The starting design is a small helical binder modelled against riboflavin kinase from Sulfolobales. Its first and third helices lie across a largely hydrophobic, helical surface of the enzyme.

Target: MIKLTDEGEKMLRECAESLVDLFAKNRIVKIKAKVTSGLGEGRIFVSLPYYMEAFNKFLGFQPYPGTLNAVIYDRISMENRLLLDLSRGILIPEHKEPNRVLGSVKAFPASINSVSPVAVVIPTRTTHPKSVVELLSPHKLREKLELEDGDEIEIEVYL

Starting binder: MKRFSAAEADEVLRDRARRLLVAELIFFESRGSSESTRERARRRFERYLRDAREIFQEVRKQGLVTDEQDRAFTEYLDQAGAALAR

The binder's Leu21, Leu25, Phe28, Phe73 and Tyr76 cover a patch that includes the target's Leu12, Ala16, Leu19, Phe23, Leu82 and Leu86, with salt bridges around the rim. Every structure and every effect on binding described here comes from computation, not experiment.

What does R14L+L21R+F73Q do to target engagement? Probably much weaker engagement. No reliable pose emerges, so the new contacts are unknown. In helix 1, Arg14 had hydrogen-bonded to the backbone of the target's Phe23, and Leu21 had nestled against its Ala16, Leu19 and Leu86. Phe73, in helix 3, had covered the target's Leu19 and Phe23. Polar groups plausibly suit that greasy surface poorly, but no single substitution can be blamed. The starting design stays.

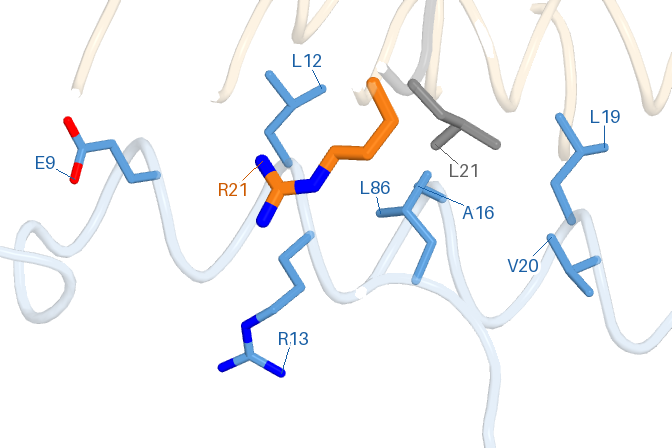
L21R near the target's Ala16, Leu19 and Leu86, with the old side chain gray, the new one orange and target residues blue. Only one of the repeated predictions is pictured each time, with dashes for its possible hydrogen bonds; the text goes by what most predictions agree on, which may be fewer bonds.

What is the effect of R14E+E24H+R86Q on binding? Positive, by prediction. The binder's Arg14 sat close to the target's like-charged Arg27. Glu14 forms a salt bridge with it instead, as the bridge from the binder's Asp10 disappears. His24 keeps Glu24's contact with the target's Leu12, and Gln86, at the binder's tail, only grazes the target. Relief of repulsion is a likely explanation, though it is not tested alone. All three substitutions are carried forward.

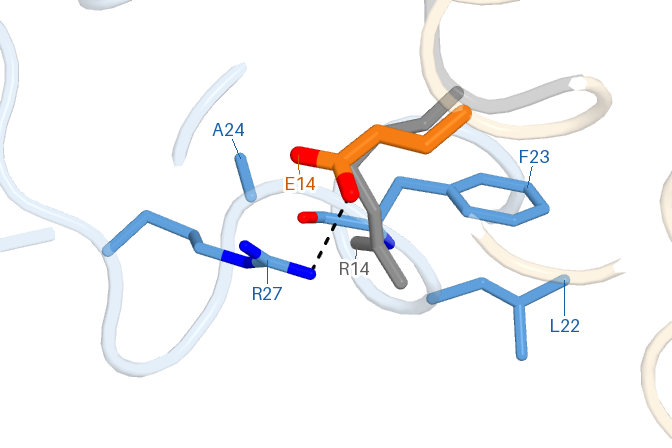
R14E beside the target's Phe23 and Arg27.

Is F73I an upgrade over the best design so far? No, it is predicted to be a sideways move. The binder's Ile73 still touches the target's Phe23 but lets go of its Leu19. A smaller hydrophobic side chain apparently suffices here. Phe73 stays.

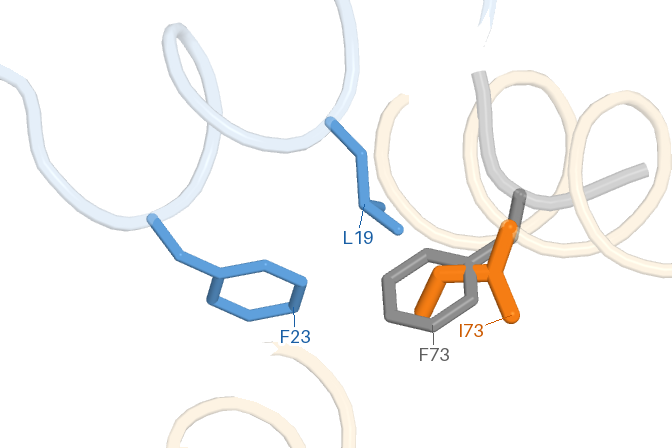
F73I beside the target's Leu19 and Phe23.

How would E29D change engagement? It is expected to strengthen it. In the best design so far, Glu29 of helix 1 only brushes the target's Lys130, whereas Asp29 forms a salt bridge with it. The shorter side chain may hold its carboxylate in a better place, with less flexibility to give up. Asp29 is kept.

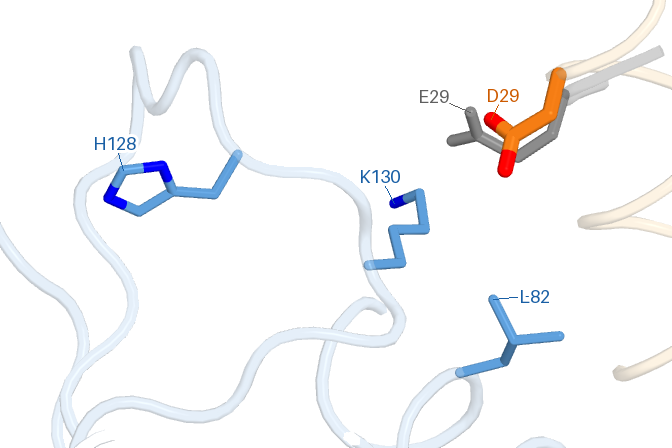
E29D near the target's Leu82 and Lys130.

What verdict does V22S earn? Unfavourable, as predicted binding goes down. Val22, in helix 1, rests against the target's Glu79 and Leu83, while Ser22 leaves both and merely skims its Leu82. A small polar group probably cannot replace valine's nonpolar surface. Val22 stays.

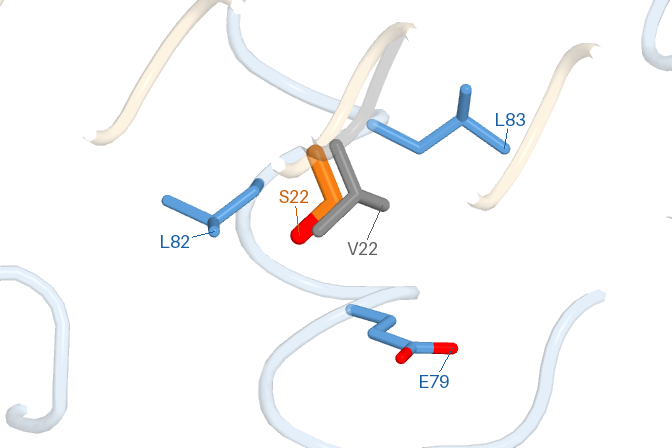
V22S among the target's Glu79, Leu82 and Leu83.

What consequence should R38A have? Probably no change in engagement. Arg38 is in helix 2 and hardly reaches the target's Met1, and Ala38 makes no lasting contact, so there seems little to lose. The substitution is not adopted.

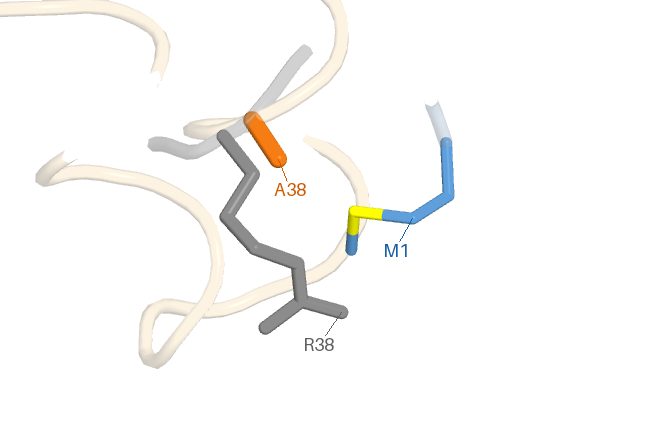
R38A near the target's Met1.

How does A80V affect modelled binding? Negatively. Position 80, in helix 3, makes only glancing contact with the target's Leu12 as either residue, which does not explain the drop. Elsewhere, the binder's Ala17, Leu21 and Phe28 lose contacts while others form, so the bulkier valine may disturb how the helices sit. Ala80 stays.

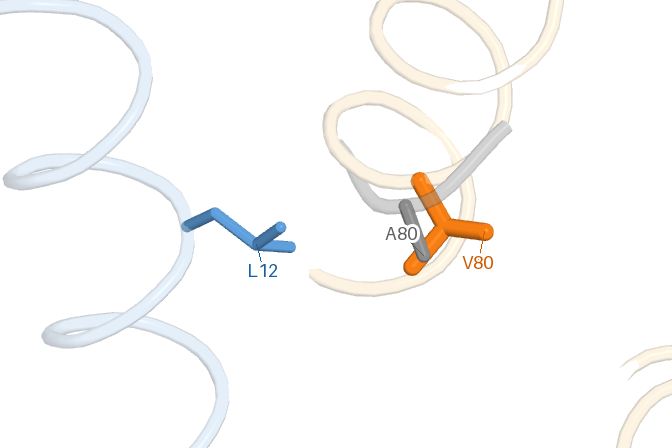
A80V beside the target's Leu12.

Does D29Q improve on the best design so far? No, it is a predicted downgrade. The binder's Gln29 still lies against the target's Lys130, but a neutral amide cannot form a salt bridge. Together with the E29D round, this suggests that a well-placed negative charge matters more than contact alone. Asp29 stays.

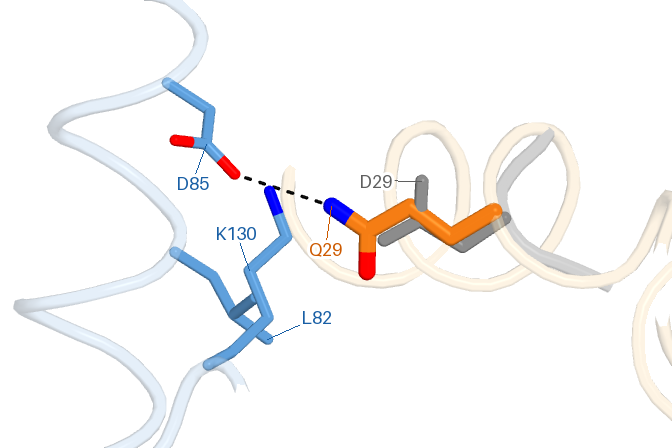
D29Q near the target's Asp85 and Lys130.

How would L25V alter engagement? It greatly strengthens it in the model. Leu25, in helix 1, contacts the target's Leu82 and Leu86, and Val25 keeps both while adding its Asp85. The binder's His24 now reaches the target's Leu86, and its Ile26 reaches the target's Leu82. The shorter side chain probably lets the helix settle closer, outweighing the approach of the binder's Asp29 to the target's like-charged Asp85. Val25 is carried forward.

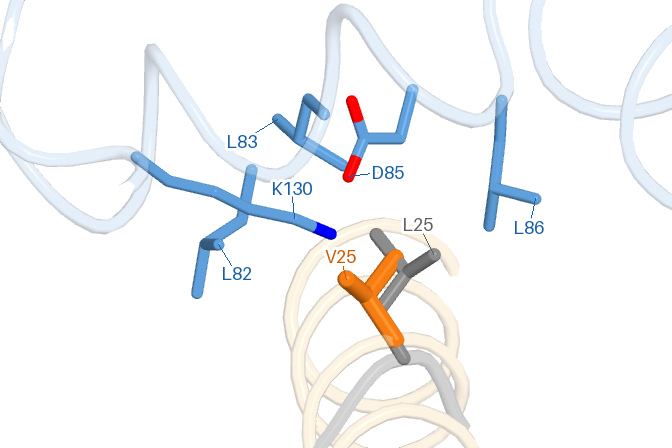
L25V among the target's Leu82, Asp85 and Leu86.

What is the verdict on V25F+R31L+Q69M? Strongly unfavourable, with a steep fall in predicted binding. The binder's Phe25 leaves the target's Leu86 and meets its Lys130, whose salt bridge with the binder's Asp29 is lost. Replacing Arg31 in helix 1 also removes a bridge to the target's Glu9. Met69, like Gln69, touches the target's Leu22. Crowding and lost charge pairs could both contribute, and the set is discarded.

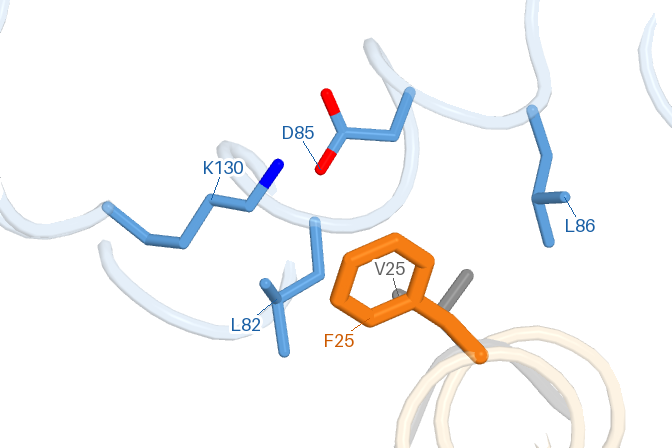
V25F near the target's Leu82, Asp85, Leu86 and Lys130.

What should F28L do to engagement? Probably nothing. Phe28, in helix 1, lies against the target's Leu4, Glu9 and Leu12, whereas Leu28 only brushes its Glu9, Arg13 and Leu86. The contacts do not explain why losing that packing costs so little. Phe28 stays.

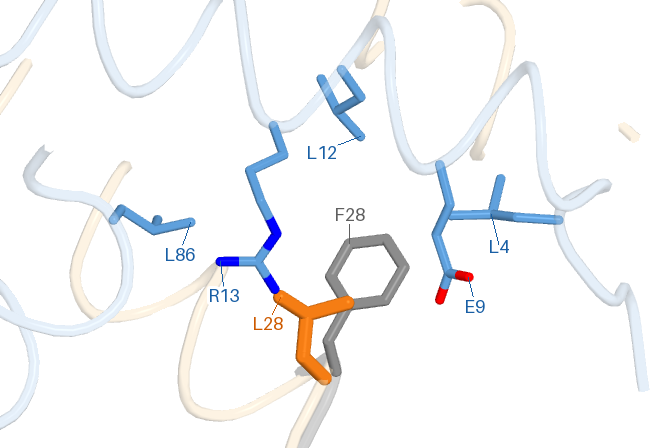
F28L near the target's Leu4, Glu9 and Leu12.

Which word describes the effect of R18K+E68S+E75R on predicted binding? Neutral. Lys18, in helix 1, gives up Arg18's hydrogen bond to the target's Asn80 and most of its contact with the target's Leu83. In helix 3, Ser68 loosens contact with the target's Leu22, which the binder's Ala72 picks up, and position 75 grazes the target's Cys15 with either charge. These positions seem tolerant, although effects could cancel. None of the three is kept.

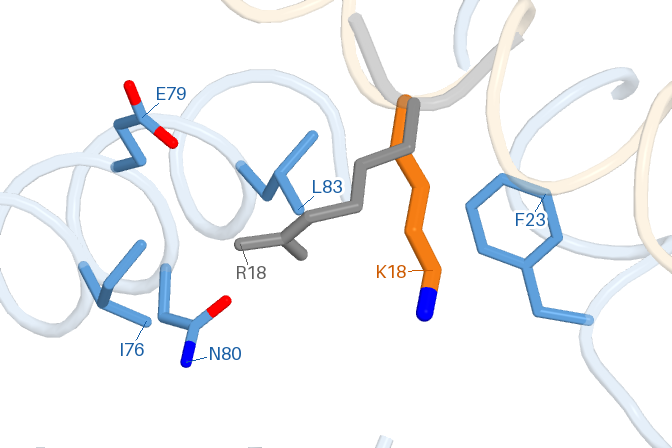
R18K near the target's Asn80 and Leu83.

Is L21I an upgrade? No, the model makes it a sideways move. The binder's Ile21 keeps the target's Ala16 and Leu86, and trades its Leu19 and Phe23 for Val20 and Leu83. The patch seems broad enough for either hydrophobic shape. Leu21 stays.

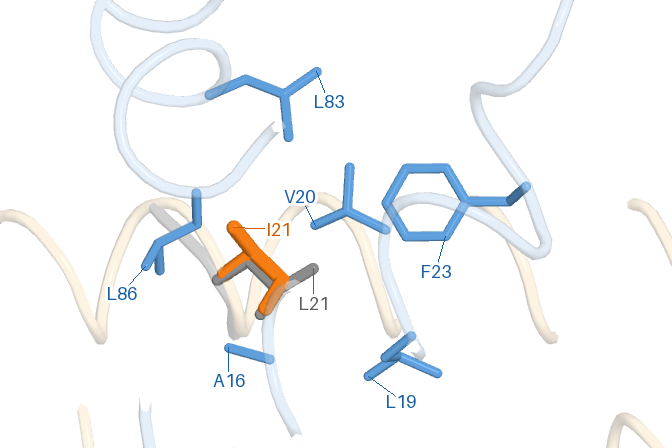
L21I among the target's Ala16, Leu19, Val20, Phe23, Leu83 and Leu86.

How would R18Q+L21F+H24E change engagement? It is predicted to weaken it sharply. The pose shifts. The binder's Gln18 hydrogen-bonds to the target's Arg27 instead of Asn80, and its Phe21 leaves the target's Leu19 and Phe23 for Arg13. The binder's Glu24 and Val25 both lose the target's Leu86. The ring may pry helix 1 out of place, but its effect is not isolated. The set is dropped.

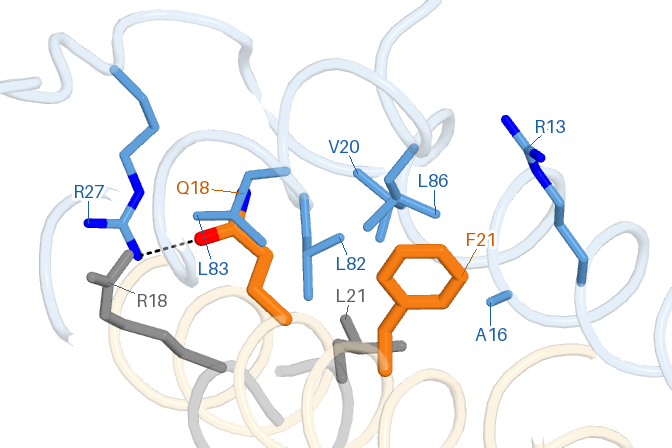
L21F and R18Q near the target's Arg13, Ala16, Arg27, Leu83 and Leu86.

What verdict fits R18F+L21A+I26L? Neutral, with predicted binding flat. The binder's Ala21 retains only the target's Leu86, while its Phe18 gives up the hydrogen bond and spreads over the target's Val20, Phe23 and Leu83. Leu26, like Ile26, touches the target's Leu82. The new ring may make up for the packing lost one helical turn away. The set is not adopted.

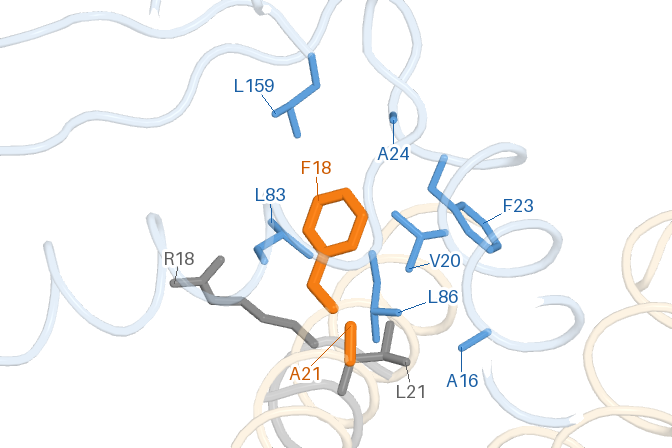
R18F and L21A near the target's Val20, Phe23, Leu83 and Leu86.

The best design overall carries R14E+E24H+L25V+E29D+R86Q. Its interface is modelled with confidence, and it is predicted to bind far better than the start.

Final binder: MKRFSAAEADEVLEDRARRLLVAHVIFFDSRGSSESTRERARRRFERYLRDAREIFQEVRKQGLVTDEQDRAFTEYLDQAGAALAQ

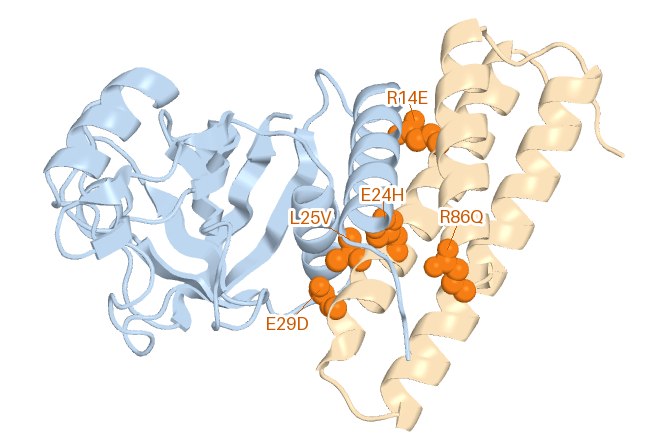
The final complex, with the target pale blue, the binder pale orange and side chains that differ from the start as orange spheres.

For this target, the predictions favour a close-fitting hydrophobic helix 1 with matched charges at either end. The binder does best with compact valine at 25 against the target's Leu82 and Leu86, a nonpolar residue at 22, and leucine or isoleucine at 21. In helix 3, Phe73 and the unvaried Tyr76 cover the target's Leu19 and its neighbours, and position 80 is better left as alanine. At the rim, the favoured binder has aspartate at 29 facing the target's Lys130 and, on less direct evidence, glutamate at 14 facing its Arg27 and arginine at 31 facing its Glu9. Binder positions 18, 28, 38, 68 and 75 look more forgiving. The predictions argue against serine at 22 and losing the charge at 29. From combined substitutions only, they also caution against rings at 21 or 25 and polar groups at 21 or 73.